# Fitting a minibinder to a bacterial flavodoxin domain

The site on this bacterial flavodoxin domain-containing protein poses a mixed chemical problem. Aromatic and aliphatic side chains lie among lysines, aspartates and exposed backbone, so a binder has to cover hydrophobic surface without stranding polar groups. All structures and binding effects described here come from prediction, and none has been measured.

Target sequence: MKNGMIVYQSKYGAVKKYVHWLQEATGFSSLETPKAKIAEVMDYDTIIFCGGIYASGIAGLSFLKKNTNQLKDKEILIFCVGASAPEEDVVKKLREQNLTGPLKDIPLFYGRGQWQESKMNFFDRNLVKMLRKAAAKKAPHTYDPQTKALMEANGQDCDWTDKKYLGPLVDYLEQGLY

Starting binder, 69 residues in three helices: SDEIRRRIINLVDELEKSRKKGDKDEKKKKEAEELLIELQELFEELEKSDDDSDPVIRYLAAYIVDQFN

A model of the two together, with the target as the first chain:
Amino acid sequence: MKNGMIVYQSKYGAVKKYVHWLQEATGFSSLETPKAKIAEVMDYDTIIFCGGIYASGIAGLSFLKKNTNQLKDKEILIFCVGASAPEEDVVKKLREQNLTGPLKDIPLFYGRGQWQESKMNFFDRNLVKMLRKAAAKKAPHTYDPQTKALMEANGQDCDWTDKKYLGPLVDYLEQGLY
Amino acid sequence: SDEIRRRIINLVDELEKSRKKGDKDEKKKKEAEELLIELQELFEELEKSDDDSDPVIRYLAAYIVDQFN
């Protein structure tokens, strides 16, 4: 039986949905990073970090980076959330950008998140409108994953979260029982 | 068109820094709004130069989509 903890950072709610589903699957407790302290995390053998993508970074990963010496003997897993469909290039880039040095071998899992245009400020809504107009003039087969997500949303709030994206992480944890 | 692309990338970097520093500062918010207007004007100018807009669209889409998840 694994003794595990989920440490997460959620901005718009998609990460919280995944944390809820992961708690149902594992029975693990959870802590949100602004309130998480290393002492609270040290009692667990398995730590799952969950966070949204943020300027090509992963929200909440700074907690791991600050505490690498204290966490070096723990099983560490990362589940990140982004609006783009999980194409191989997206996940590969995230690994290359975020999992360097002492973090390079940490398993990284990815789930699709939400798009909430109704919660955007004036700047972001106008930038999105400009981009959607410009992209509409281009052939859809030329779109990269981020442009595809932007155009798929088409001005609407979308929830692309799905329990299925947790499957590989849960399978990974279950392999450790054997 | 290369110069317009470079200016757009620089403005996005300035906008990102201004938003991070000025979320609570009305003067910084106003500066970010002015940068957004300049960005819109440059992007419209770039669209008139048809062949150069794809890299900018990809850059801006990555920028904004990675903000909302």

Each candidate is compared with its parent, the best design up to that point.

## 1. Q67K and F68Y

Carrying Q67K and F68Y, the binder is predicted to attach more firmly. Both sit at the end of helix 3. Q67 only brushes the target, whereas K67 forms a salt bridge with target D124 and a backbone hydrogen bond with target K11. Y68 keeps the phenylalanine's contacts with target Y12 and M120, gives up W115, and hydrogen bonds to D124 and the Q116 backbone. Although binder R19 loses its own bridge to D124, the pair plausibly serves that carboxylate better. This candidate becomes the parent.

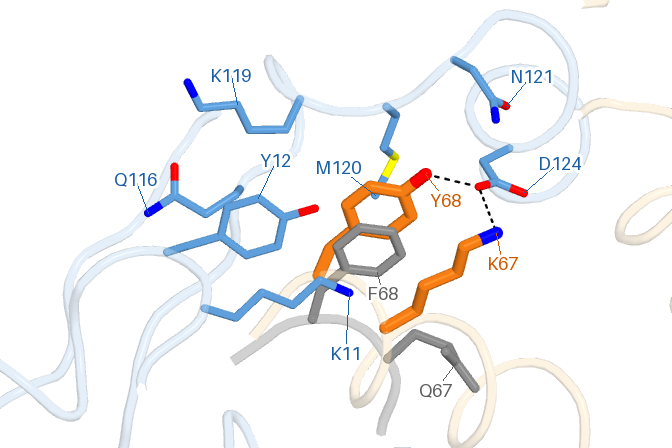
F68Y and Q67K near target Y12, M120 and D124, with old side chains gray, new ones orange and target residues blue. The close-ups each come from a single predicted structure, whose polar contacts are dashed; the text counts only contacts that most of the models share.

## 2. A61P

Per the model, A61P greatly impairs recognition. In helix 3, A61 lies against target Q146 and T147. Proline trades T147 for L131, and the preceding loop loses its polar links to target K138. Lacking an amide hydrogen, proline probably distorts the helix.

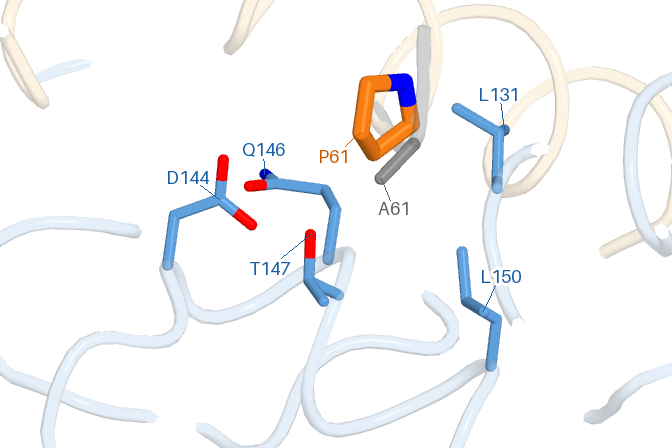
A61P with target L131, Q146 and T147.

## 3. R19I, I57V, A61Q and I64V

The takeaway for R19I, I57V, A61Q and I64V is that predicted binding deteriorates. In helix 1, position 19 moves from target F123 to N121. In helix 3, Q61 gains a hydrogen bond to target T147, but V57 loses A134, A135 and K138, and V64 keeps V128 while losing W115 and D124. Shortening both isoleucines may leave the interface underfilled, though no substitution is isolated.

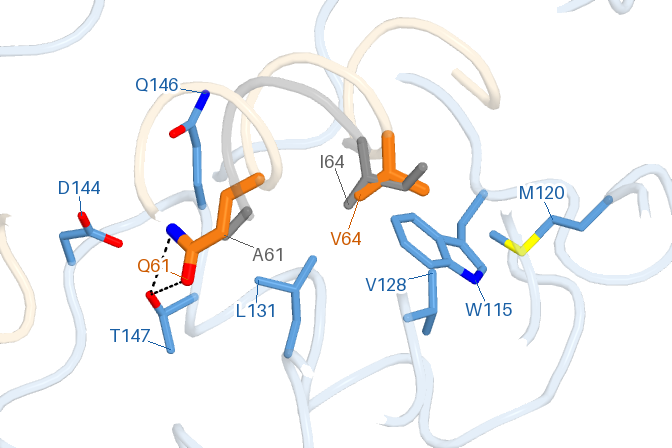
I64V and A61Q with target W115, V128, L131 and T147.

## 4. E33M and N69L

With E33M and N69L in place, modelled binding is weaker than the parent's. M33 in helix 2 turns a glancing contact with target F122 into real packing. At the C-terminus, however, leucine retains the contact with target G82 but loses asparagine's hydrogen bonds to the V81 and Q114 backbone. That loss is the likelier cost.

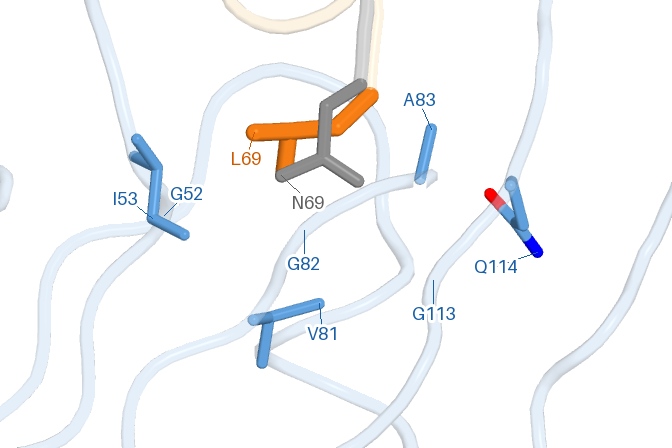
N69L with target V81, G82 and Q114.

## 5. G22K, F43D, R58Q and Y63F

Together, G22K, F43D, R58Q and Y63F are predicted to loosen the complex. Loop position 22 stays off the target, and position 63 in helix 3 still meets target L127. Nearby, Q58 loses arginine's hydrogen bond to the target T142 backbone. In helix 2, D43 exchanges the ring's packing against target L131 and A134 for a salt bridge with K133, probably poor compensation for uncovering hydrophobic surface.

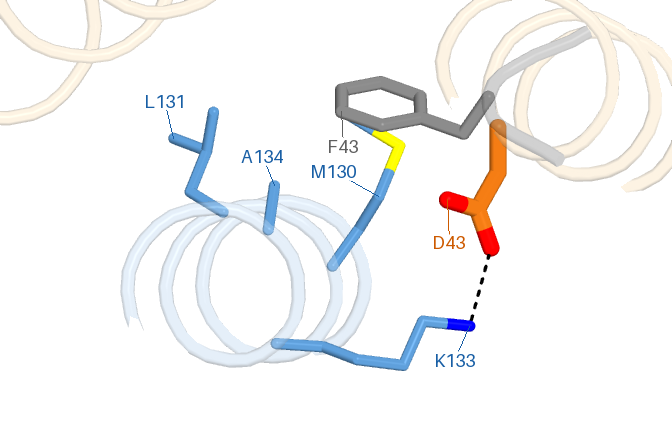
F43D with target L131, K133 and A134.

## 6. A32I and V65N

Against the parent, A32I with V65N comes out about equivalent in predicted binding. Position 32 in helix 2 touches target F123 either way. In helix 3, N65 gives up valine's contact with target W115 but hydrogen bonds to S84 and the Q146 backbone, while binder N69 switches backbone partners. Gains and losses may cancel, and the parent stays.

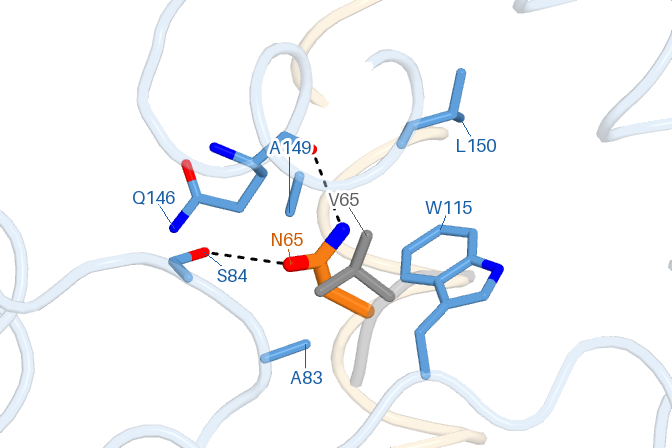
V65N with target S84, W115 and Q146.

## 7. L39R

Carrying L39R, the binder is expected to attach less firmly. L39 in helix 2 rests on target M130. Arginine instead lies along L127 and hydrogen bonds to N126 and the F123 backbone. Those bonds probably fail to repay the cost of bringing a charge onto this largely nonpolar face.

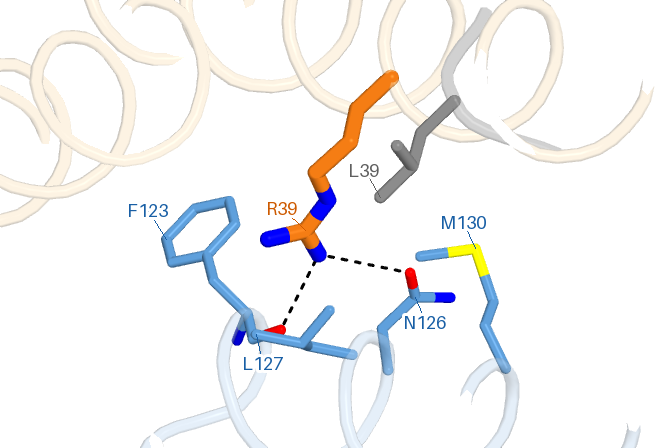
L39R with target F123, N126, L127 and M130.

## 8. F43V, V65Y, D66M and Y68L

In the model, F43V, V65Y, D66M and Y68L severely impair recognition. No reliable bound arrangement emerges, so the new contacts are unknown. In the parent, F43 in helix 2 covers target L131 and A134, while helix 3 positions 65, 66 and 68 engage W115, I53 and D124, respectively. Disturbing so many contacts at once may simply be too much.

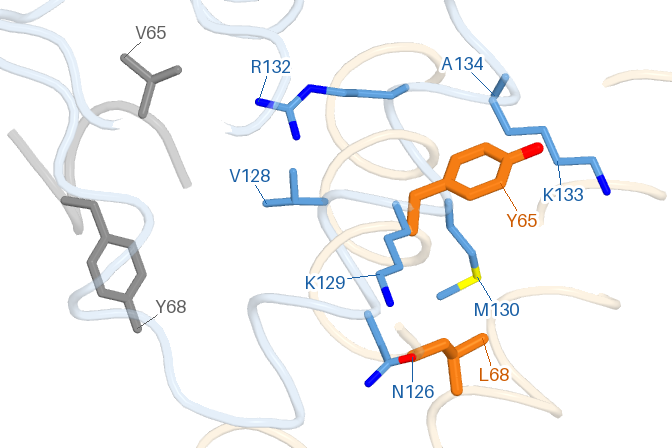
V65Y and Y68L laid onto the parent's pose, with target V128, K129, M130 and R132.

## 9. E47M

For E47M, predicted binding improves. E47, late in helix 2, forms a salt bridge with target K137. Methionine instead lies against A134, K137 and K138. An exposed ion pair is often worth little, and nonpolar contact around A134 seems to suit this spot better. This candidate is the new parent.

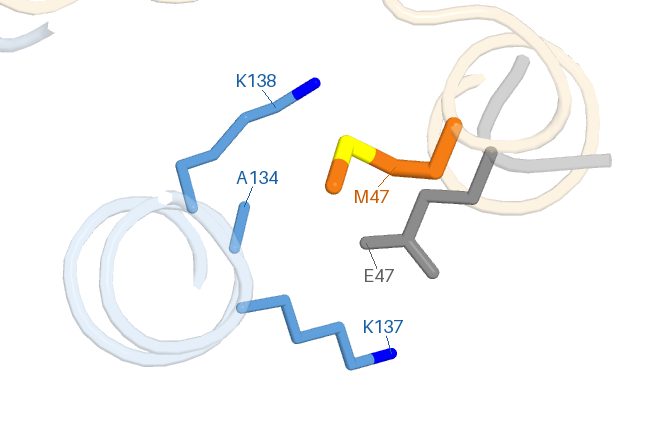
E47M with target A134, K137 and K138.

## 10. D50W and V65Y

With D50W and V65Y, computed binding is weaker than the parent's. In the loop, W50 replaces a salt bridge to target K138 with packing against K138 and A134, and binder S53 and D54 also lose their bonds to that lysine. In helix 3, Y65 keeps target W115 and Q146, adding a hydrogen bond but losing A83. Either bulky ring could be responsible.

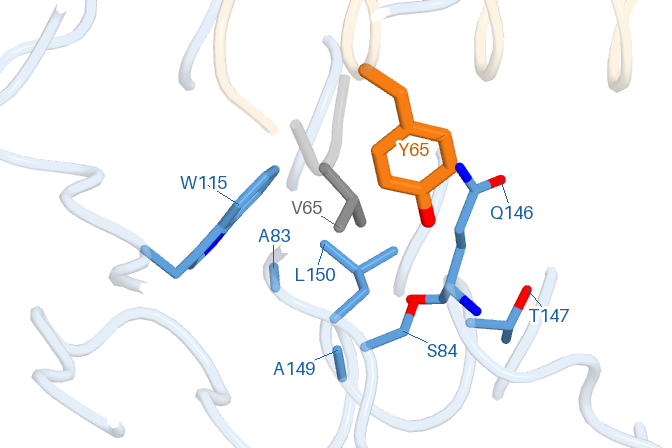
V65Y with target A83, W115 and Q146.

## 11. R19V and S53G

R19V with S53G is probably indistinguishable from the parent in the prediction. V19 in helix 1 keeps target F123 and drops N121. G53 loses the loop serine's hydrogen bond to target K138, and the salt bridges from binder D50 and D54 go too. These polar links appear dispensable, unless valine offsets their loss. The parent is unchanged.

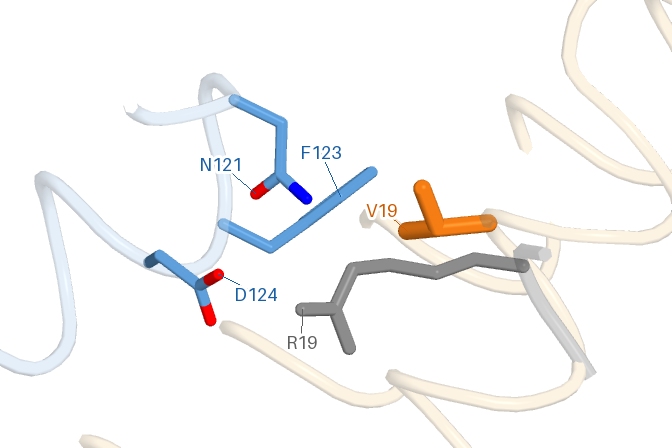
R19V with target N121 and F123.

## 12. M47L

Set beside the parent, M47L gives about equivalent modelled binding. Leucine in this helix 2 position keeps target A134 but no longer reaches K137 or K138. Methionine's advantage over glutamate therefore probably lies in nonpolar contact with A134, or in shedding the charge, rather than in reach. M47 stays.

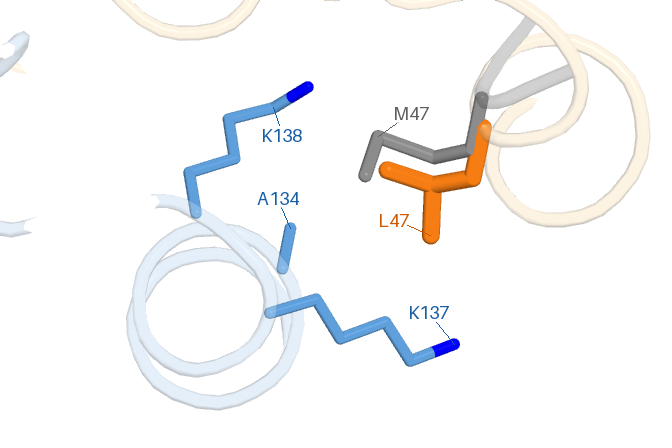
M47L with target A134, K137 and K138.

## 13. R19I, D50S, D52S and A62L

Carrying R19I, D50S, D52S and A62L, the binder is predicted to hold more firmly. I19 in helix 1 keeps target F123, and L62 in helix 3 meets Q146 as alanine does. In the loop, S50 swaps a salt bridge with target K138 for a backbone hydrogen bond with K137, and S52 gains a contact with A135. A less acidic loop may settle closer, but the credit cannot be divided, and R19I also appears in the weaker candidate 3. All four carry forward.

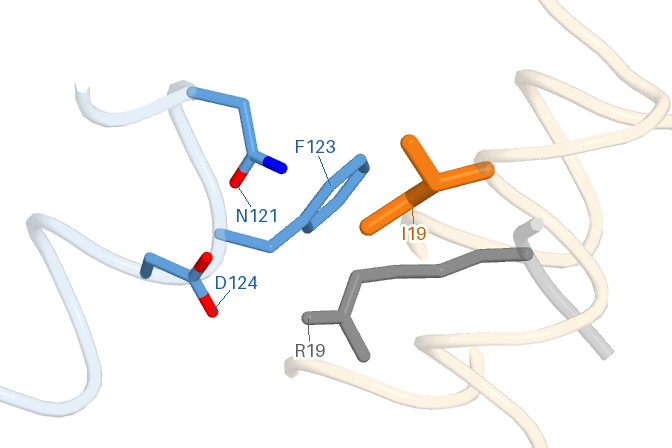
R19I with target N121, F123 and D124.

## 14. L15I, L39K, S52A and K67F

According to the model, L15I, L39K, S52A and K67F greatly impair recognition. I15 in helix 1 loses target F123, and loop position 52 shifts from A135 to A134. K39 in helix 2 leaves target M130 to pair with D124, while F67 in helix 3 abandons D124 for packing against K11 and Y54. Lost hydrophobic cover and the missing K67 bridge are both plausible causes.

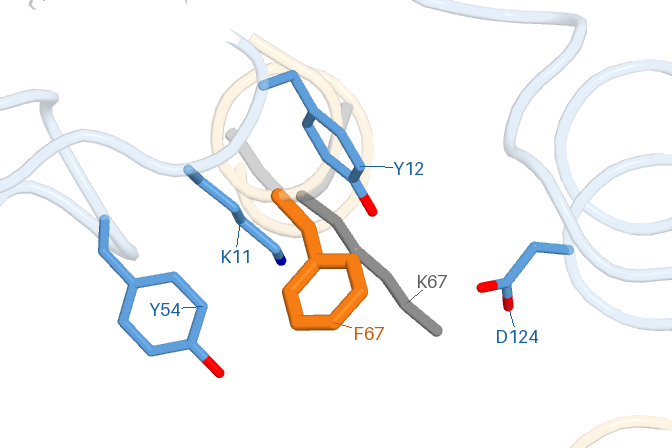
K67F with target K11, Y54 and D124.

## 15. K29Y

For K29Y, predicted binding holds steady. The lysine, early in helix 2, has no stable target contact, whereas tyrosine reaches target F123. Binder L15, I19 and L36 already cover that ring, so further contact may add little. The parent is kept.

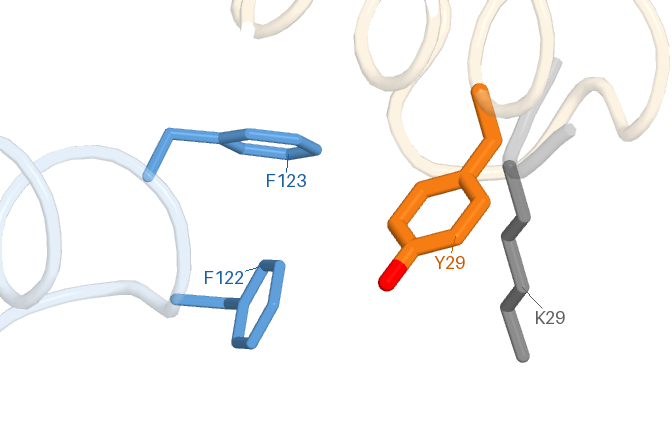
K29Y with target F122 and F123.

## 16. R58Y

With R58Y in place, binding is predicted to be weaker than the parent's. R58 in helix 3 forms a salt bridge with target D144 and a backbone hydrogen bond with Q146. Tyrosine touches both residues but makes neither bond, suggesting that a positive charge suits this position.

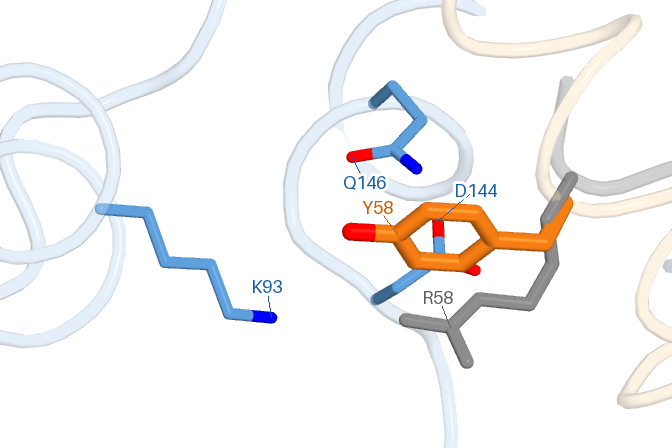
R58Y with target D144 and Q146.

## The resulting design

The best design is candidate 13, carrying R19I, E47M, D50S, D52S, A62L, Q67K and F68Y. Its predicted binding is far better than the starting binder's, and its interface is modelled with confidence.

Final sequence: SDEIRRRIINLVDELEKSIKKGDKDEKKKKEAEELLIELQELFEELMKSSDSSDPVIRYLALYIVDKYN

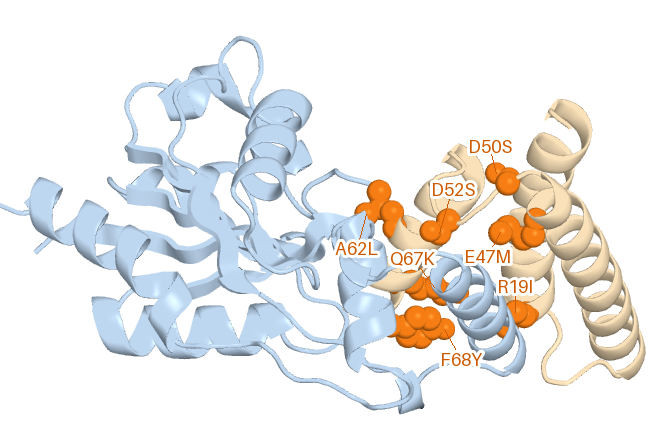
The final complex, with the target pale blue, the binder pale orange and side chains that differ from the start shown as orange spheres.

## What this target wants

The predictions favor nonpolar cover along the target helix running from F123 to A134. Binder L15, I19 and L36 surround F123, L39 and F43 cover M130, and L60 and I64 meet L131 and V128. Position 47 does well with methionine or leucine against A134.

They also favor well-placed polar groups on helix 3 and its tail: R58 for target D144, K67 and Y68 for D124, and N69 for the V81 and Q114 backbone. Salt bridges from the binder's loop to target K138 appear expendable.

The clearest things to avoid are proline at 61, a positive charge at 39 and tyrosine at 58. On evidence from combined substitutions only, the predictions also disfavor shrinking 43, 57 or 64, placing a bulky ring at 50 or 65, and making 67 or 69 hydrophobic.